Researcher: The target is acyl carrier protein from Paenibacillus.

Target sequence: MQISRLEQLQQLMVDKLKLQDVPELSPTMHLHDDLGIDSVMLLQLIVHIEEDLSLIVPEDELDPSIFVTVQSLIEFMNTLEPRTVHVSNS

Starting minibinder sequence: SNERPKRLVRLMAAFIRRGMLPGYKQKTADLLRAYVDIEILRDEAPELYRRLDSIAEEVQEAAREGPPEEFKAVLAEKLDEMERLLQ

Computed backbone of the complex, before any changes:
């Protein structure tokens, strides 16, 4: 089953940031003012976006405008390349 | 694996360059402390842990004592050192 970026993001916020009472996310919600996500929590969230969603976040492309709303973050996530290669046997 | 701590270090450095962390001295130092304690397997890499533990403590000290500009400089230097250790 395929779940949306919105659902993936909500699950990360609940599971990894220990936020209580996270509402059903909508694209217009502000990360800081509506969801209580500060810059340190945002850093944690990005690490989990890379690890749990297997995406590569280019650190030189981080701009504060990405981190305003749920929609801006999802749009940024949709531009990211997959992180797929590990040293392992098939 | 050292992958998650290495990524935290690089992303934290990028946030510093963007002016996003200096006003959060103690929270930033606490996050770094937590990653060293949780993600570095002490029993499997005791020498690496000791070196990273010392760095995390230096960052904590800088958070307690210095102004934001001094904290930023110390953190940037220590993050570079951590990145070399974690490669």
């Amino acid at each position: 089953m395929q779940i949306s970026r919105l659902e993936q993001l909500q699950q990360l916020m609940v599971d990894k940031l220990k936020l209580q009472d996270v509402p059903e996310l909508s694209p217009t919600m502000h990360l800081h003012d509506d969801l209580g996500i500060d810059s340190v929590m945002l850093l944690q969230l990005i690490v989990h976006i890379e690890e749990d969603l297997s995406l590569i976040v280019p650190e030189d492309e981080l701009d504060p405008s990405i981190f305003v709303t749920v929609q801006s973050l999802i749009e940024f996530m949709n531009t990211l390349e997959p992180r797929t290669v590990h040293v392992s046997n098939s | 694996s050292n992958e998650r701590p290495k990524r935290l270090v690089r992303l934290m450095a990028a946030f510093i360059r963007r002016g996003m962390l200096p006003g959060y001295k103690q929270k930033t130092a606490d996050l770094l402390r937590a990653y060293v304690d949780i993600e570095i397997l002490r029993d499997e890499a005791p020498e690496l842990y000791r070196r990273l533990d010392s760095i995390a403590e230096e960052v904590q000290e800088a958070a307690r004592e210095g102004p934001p500009e001094e904290f930023k400089a110390v953190l940037a230097e220590k993050l570079d050192e951590m990145e070399r250790l974690l490669q």

Modeller: Structures and outcomes alike are computed, not measured, with each effect reflecting how a prediction model judges the interface.

Researcher: What does the swap L11P do in the binder's first helix?

Modeller: Predicted affinity falls sharply. L11 rests against the target's I46 and V47, whereas with proline the model cannot place the binder reliably. Proline lacks the backbone NH that a helix needs, so it probably distorts the helix as well as removing a hydrophobic contact.

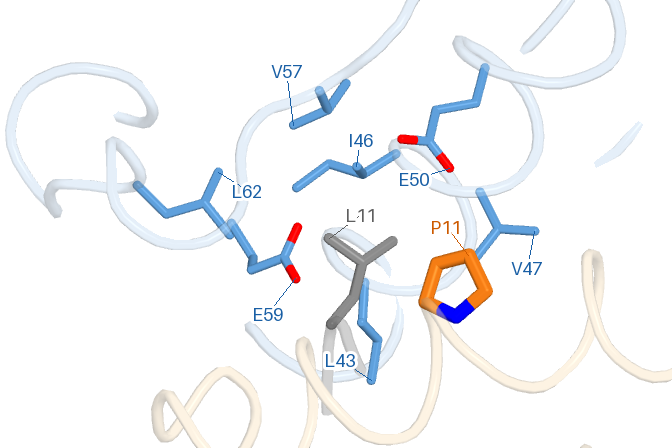
L11P laid onto the earlier pose near target L43, I46 and V47, with the old side chain gray, the new one orange and target residues blue. The close-ups each come from a single predicted structure, whose polar contacts are dashed; the text goes by what most predictions agree on, which may be fewer bonds.

Researcher: And A14V, further along that helix?

Modeller: This design is predicted to bind worse. Alanine touches the target's E59, and valine reaches both E59 and L62, but binder F15 loses its own contact with L62. The branched side chain may crowd out a more useful neighbour.

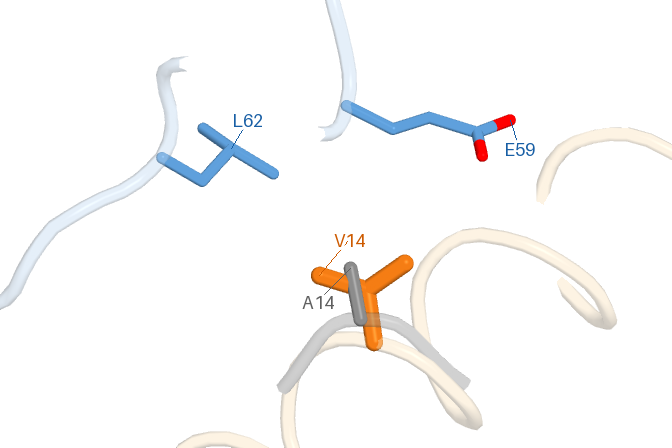
A14V beside target E59 and L62.

Researcher: What about K27N in the binder's second helix?

Modeller: Predicted affinity falls. K27 forms a salt bridge with the target's D38 and lies against V40. Short, neutral asparagine does neither, and binder L21 and Y24 also lose contacts at target D38 and S39. The lysine seems to secure this edge of the interface.

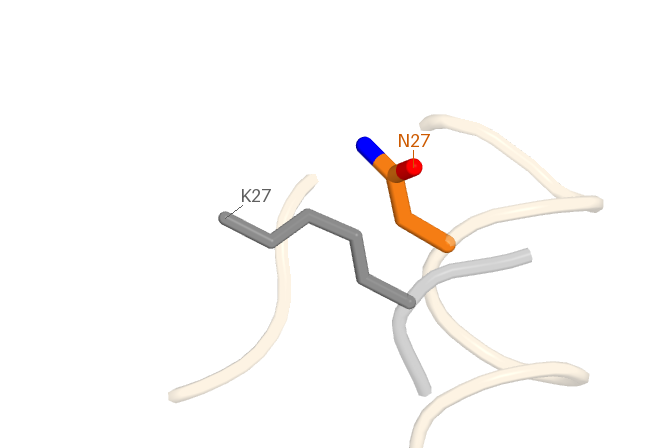
K27N with the old binder laid onto the new pose, and no target residue near enough to draw.

Researcher: How does R17K fare in the binder's first helix?

Modeller: Predicted affinity is about the same. Neither side chain holds a lasting contact with the target, and the positive charge is preserved. Binder L21 picks up target V40, with no evident benefit.

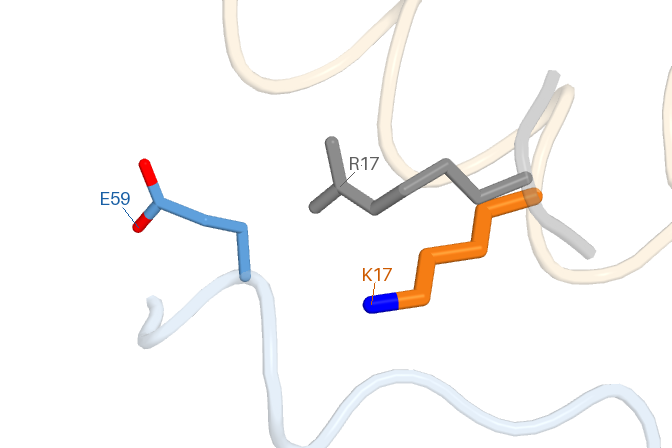
R17K near target E59.

Researcher: Back at binder position 11, what does L11I do?

Modeller: It leaves predicted affinity essentially unchanged. Isoleucine keeps the target's I46 and V47 and adds L43, while binder L31 lets go of L43. A hydrophobic side chain of leucine's size apparently serves equally well, so the starting sequence remains the best design so far.

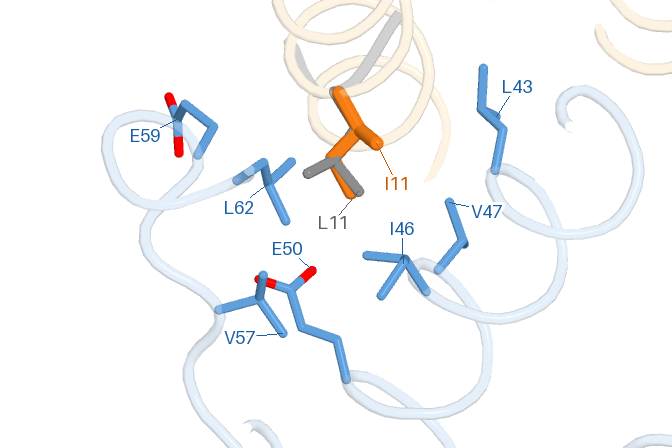
L11I among target L43, I46, V47 and L62.

Researcher: What happens with R4Y, near the start of the binder's first helix?

Modeller: The design is predicted to bind worse. Tyrosine touches the target's V47 just as arginine does, but the binder shifts, and its L21 and Y24 lose contacts at target D38 and S39. A rigid ring here may disturb how the whole binder sits.

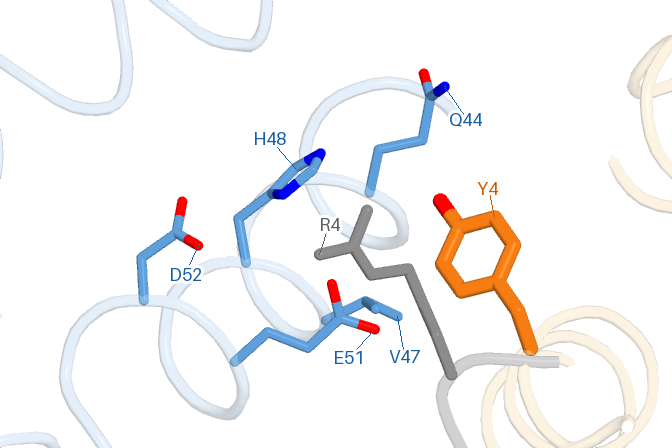
R4Y beside target V47, H48 and E51.

Researcher: And M12F, in the same helix?

Modeller: Predicted affinity drops. Both side chains meet the target's L43, but with phenylalanine, binder Y35 moves onto target S39, V40 and L43, while binder A14, L21 and Y24 each lose a contact. Flexible methionine probably fits a space that the ring cannot fill without rearranging its surroundings.

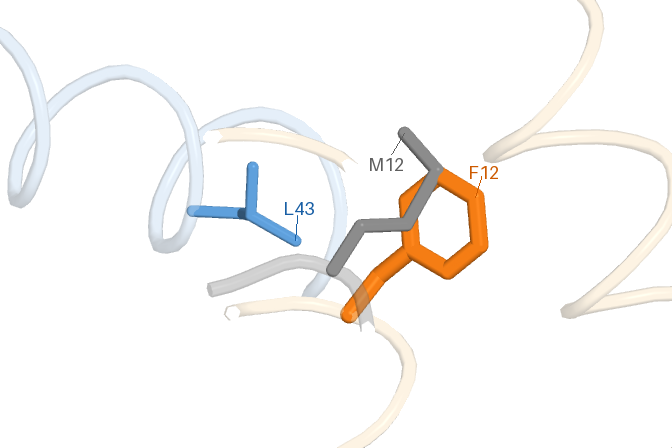
M12F beside target L43.

Researcher: What does R18Q do, toward the end of that helix?

Modeller: Predicted affinity rises, making this the best design so far. Arginine hydrogen-bonds to the target's backbone at D60 and L62. Glutamine keeps only the L62 bond, but also nestles against P64. The shorter, neutral amide may fit this loop more closely, even though acidic residues nearby might seem to favor arginine.

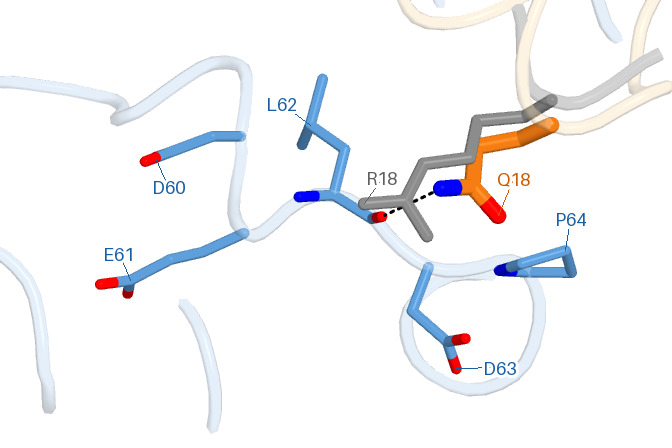
R18Q beside the target stretch from D60 to P64.

Researcher: With Q18 carried forward, what about Y35F in the binder's second helix?

Modeller: It is predicted to bind worse. Tyrosine only grazes the target's V47, whereas phenylalanine settles on S39, V40 and L43 in a shifted pose. Binder L11 loses target V47, and binder F15 loses L43 and L62. Without its hydroxyl, the ring seems to bury itself at the expense of the first helix's contacts.

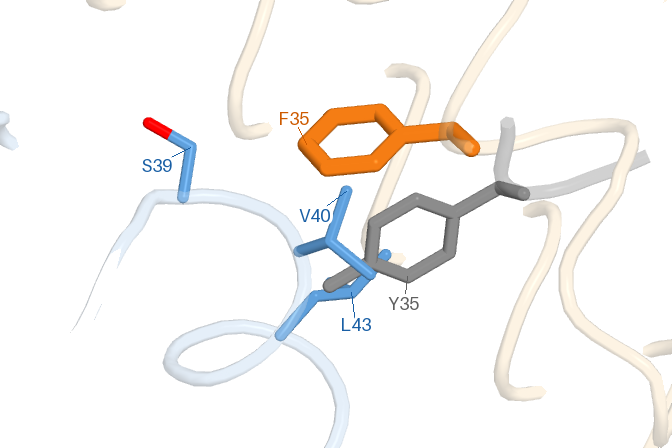
Y35F near target S39, V40 and L43, with the old binder laid onto the new pose.

Researcher: How does the binder respond to K27P?

Modeller: Its predicted affinity falls. As with asparagine, the salt bridge to target D38 and the contact with V40 disappear. The pose shifts, and binder M20 loses its backbone hydrogen bond to target S39. Proline may also strain the second helix, though losing lysine's contacts could be enough.

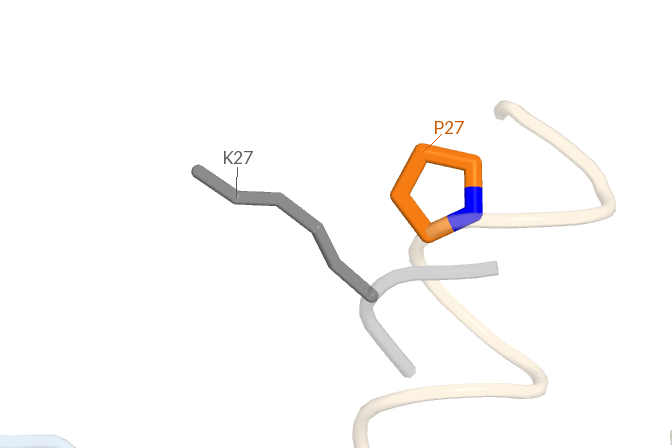
K27P with the old binder laid onto the new pose, and no target residue within drawing range.

Researcher: What does M12F do now that the binder has Q18?

Modeller: Predicted affinity falls steeply. Phenylalanine still touches the target's L43, and binder Y35 again moves onto S39, V40 and L43. This time the losses include binder L11 against target V47, Q18 against P64, and the bond from M20 to S39. The ring appears to fit poorly in either background.

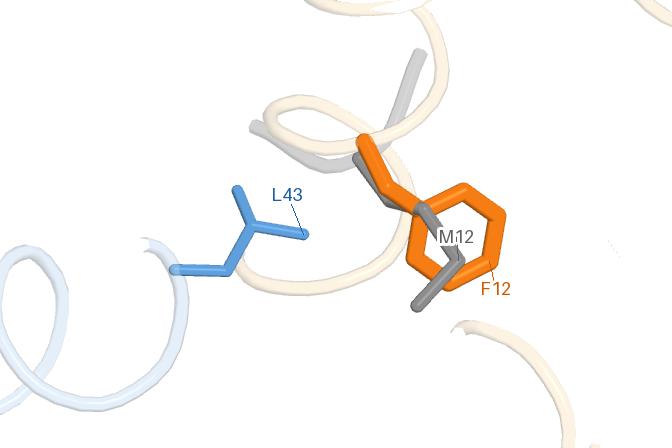
M12F in the Q18 binder, next to target L43.

Researcher: And R4K in the binder's first helix?

Modeller: There is no real change in predicted affinity. In the best design so far, R4 touches the target's V47 and forms a salt bridge with E51, while lysine merely brushes V47. That salt bridge therefore seems to contribute little.

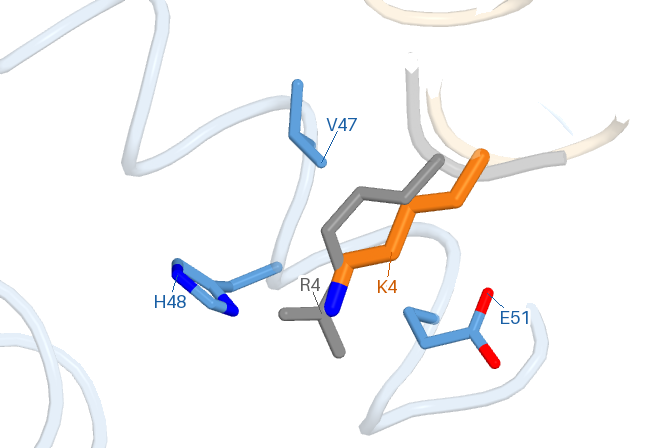
R4K near target V47, H48 and E51.

Researcher: What about L21I, in the loop between the binder's first two helices?

Modeller: This design is predicted to bind worse. Leucine lies against the target's S39 and V40, and isoleucine holds neither. The binder shifts, losing contacts from its L11, F15 and Q18 to target V47, L42 and P64, respectively. Branching closer to the backbone, tolerated at position 11, apparently does not suit this loop.

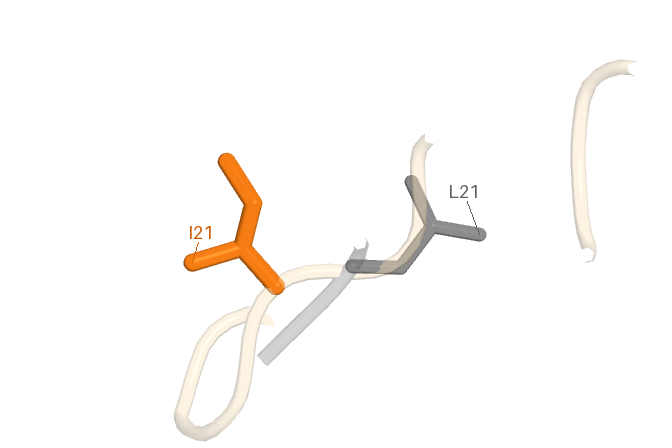
L21I with the old binder laid onto the new pose, and no target residue close enough to show.

Researcher: What comes of A34S in the binder's second helix?

Modeller: The design is predicted to bind better and becomes the best design so far. Neither alanine nor serine keeps a contact with the target, but neighbouring binder Y35 now rests against target V47. Serine may help position that ring, although the contacts offer only this indirect explanation.

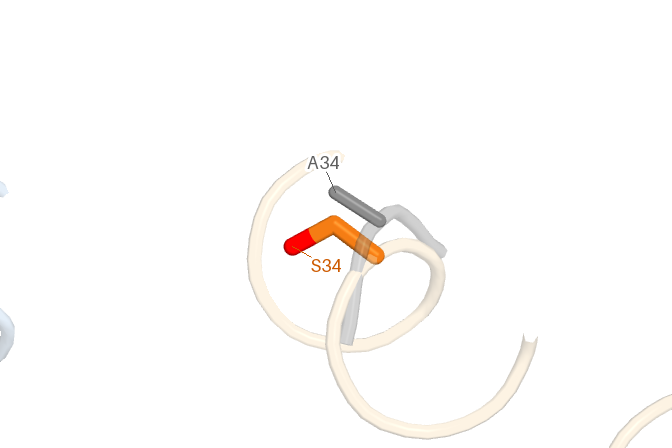
A34S, with no target residue near enough to draw.

Researcher: With Q18 and S34 both kept, what does D37K do in the loop after that helix?

Modeller: Predicted affinity falls a long way. Neither side chain has a stable contact with the target, yet binder Q18 loses its hydrogen bond to the backbone of target L62. Reversing the charge might unsettle the binder's own structure, but the contacts do not explain so large an effect.

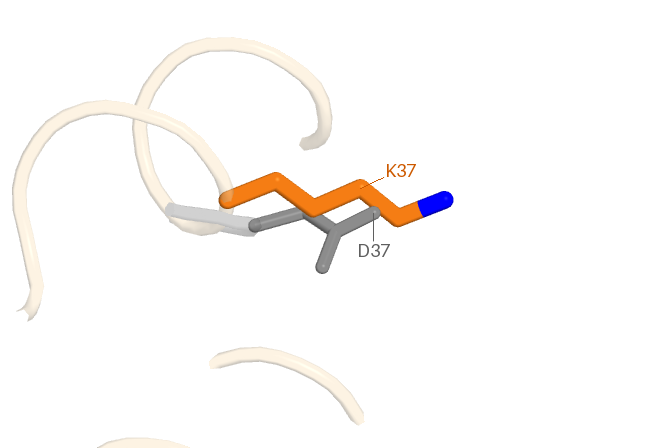
D37K, with no target residue within drawing range.

Researcher: And E61A, in the binder's fourth helix?

Modeller: Predicted affinity holds roughly level. Neither glutamate nor alanine engages the target, and alanine suits a helix, so there is probably little to disturb.

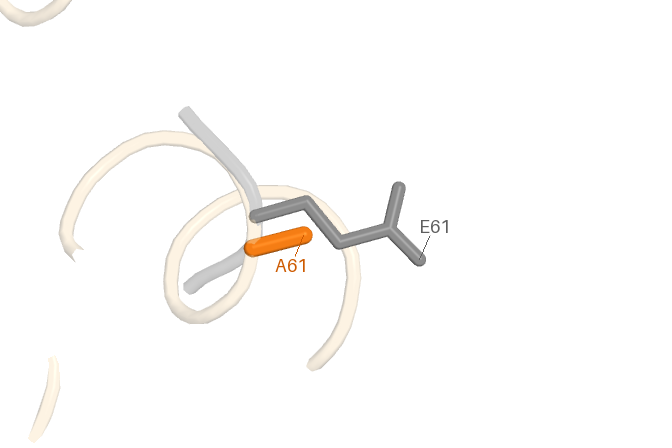
E61A, with no target residue close enough to show.

Researcher: What does R10H do in the binder's first helix?

Modeller: It lowers predicted affinity. Arginine lies against the target's E59 and forms a salt bridge with it. Histidine keeps the touch but not the bridge, and binder Y24 loses target S39. Being shorter and mostly uncharged, histidine is probably a poor partner for this glutamate.

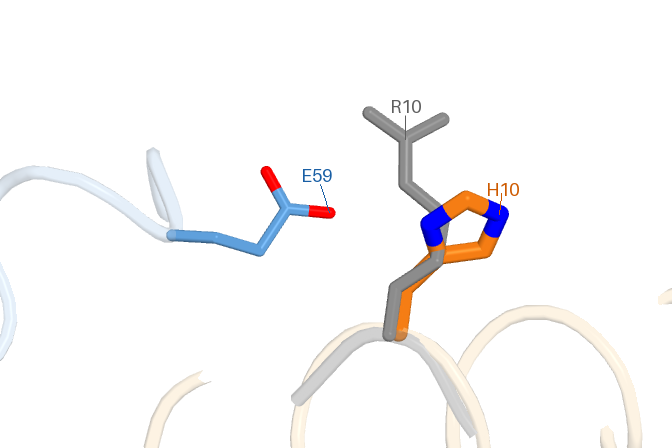
R10H beside target E59.

Researcher: How about K27R in the binder's second helix?

Modeller: The design is predicted to bind about as well. Arginine keeps both the salt bridge to target D38 and the contact with V40, though binder Y24 and L31 each give up a contact. Alongside asparagine and proline, this suggests that the position needs a long, positive side chain.

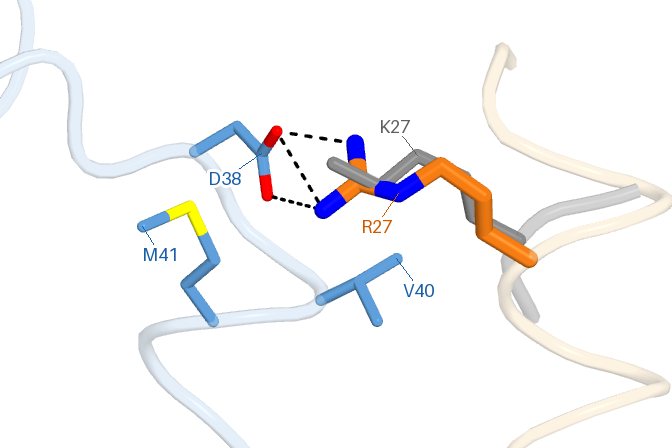
K27R near target D38, V40 and M41.

Researcher: And R4D, back in the binder's first helix?

Modeller: Predicted affinity barely moves. Arginine's salt bridge with target E51 is gone, and aspartate makes no lasting contact. With lysine also tolerated, charge here seems unimportant, and tyrosine's effect more likely comes from its bulky ring.

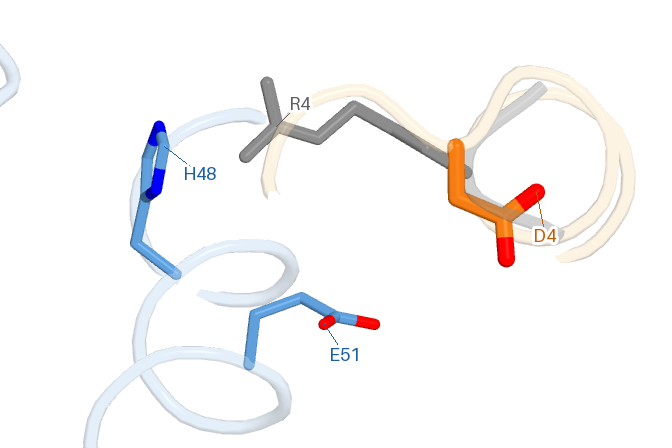
R4D near target H48 and E51.

Researcher: Which design is best overall?

Modeller: The one carrying R18Q and A34S, which is predicted to bind far better than the starting design and has a confidently modelled interface.

Final sequence: SNERPKRLVRLMAAFIRQGMLPGYKQKTADLLRSYVDIEILRDEAPELYRRLDSIAEEVQEAAREGPPEEFKAVLAEKLDEMERLLQ

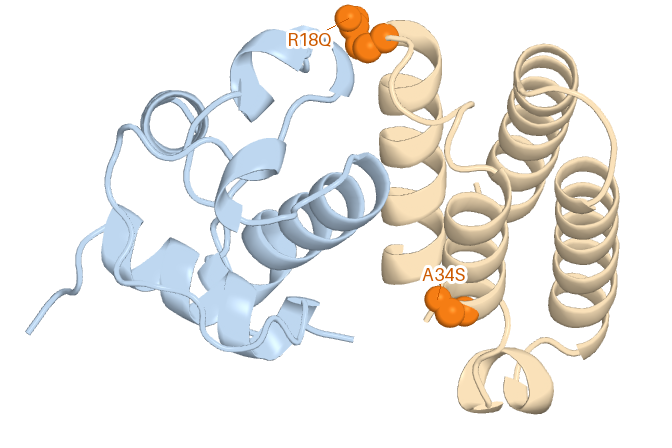
The final complex, with the target pale blue, the binder pale orange and the side chains that differ from the start as orange spheres.

Researcher: So what does this target want from a binder?

Modeller: The predictions favor hydrophobic cover over the target's V40, L42, L43, I46, V47 and F67, supplied by binder L8, L11, M12, F15, M20, L21, L31 and Y35. Shape matters: position 11 accepts leucine or isoleucine, but methionine is preferred at 12, alanine at 14, leucine at 21 and tyrosine at 35, with serine beside it at 34.

Around that patch, they favor arginine at binder position 10 for target E59, lysine or arginine at 27 for target D38, and glutamine at 18 for the target's L62 backbone and P64. Binder R7 also pairs with target E50 and E59, and binder Y24 covers target D38 to V40, though no swap tests either.

The predictions argue against proline at binder positions 11 and 27, aromatic rings at 4 and 12, and lysine in place of D37. Extra contacts are no gain in themselves: every design that draws the ring at binder position 35 onto the target's S39, V40 or L43 loses contacts elsewhere and is predicted to bind worse.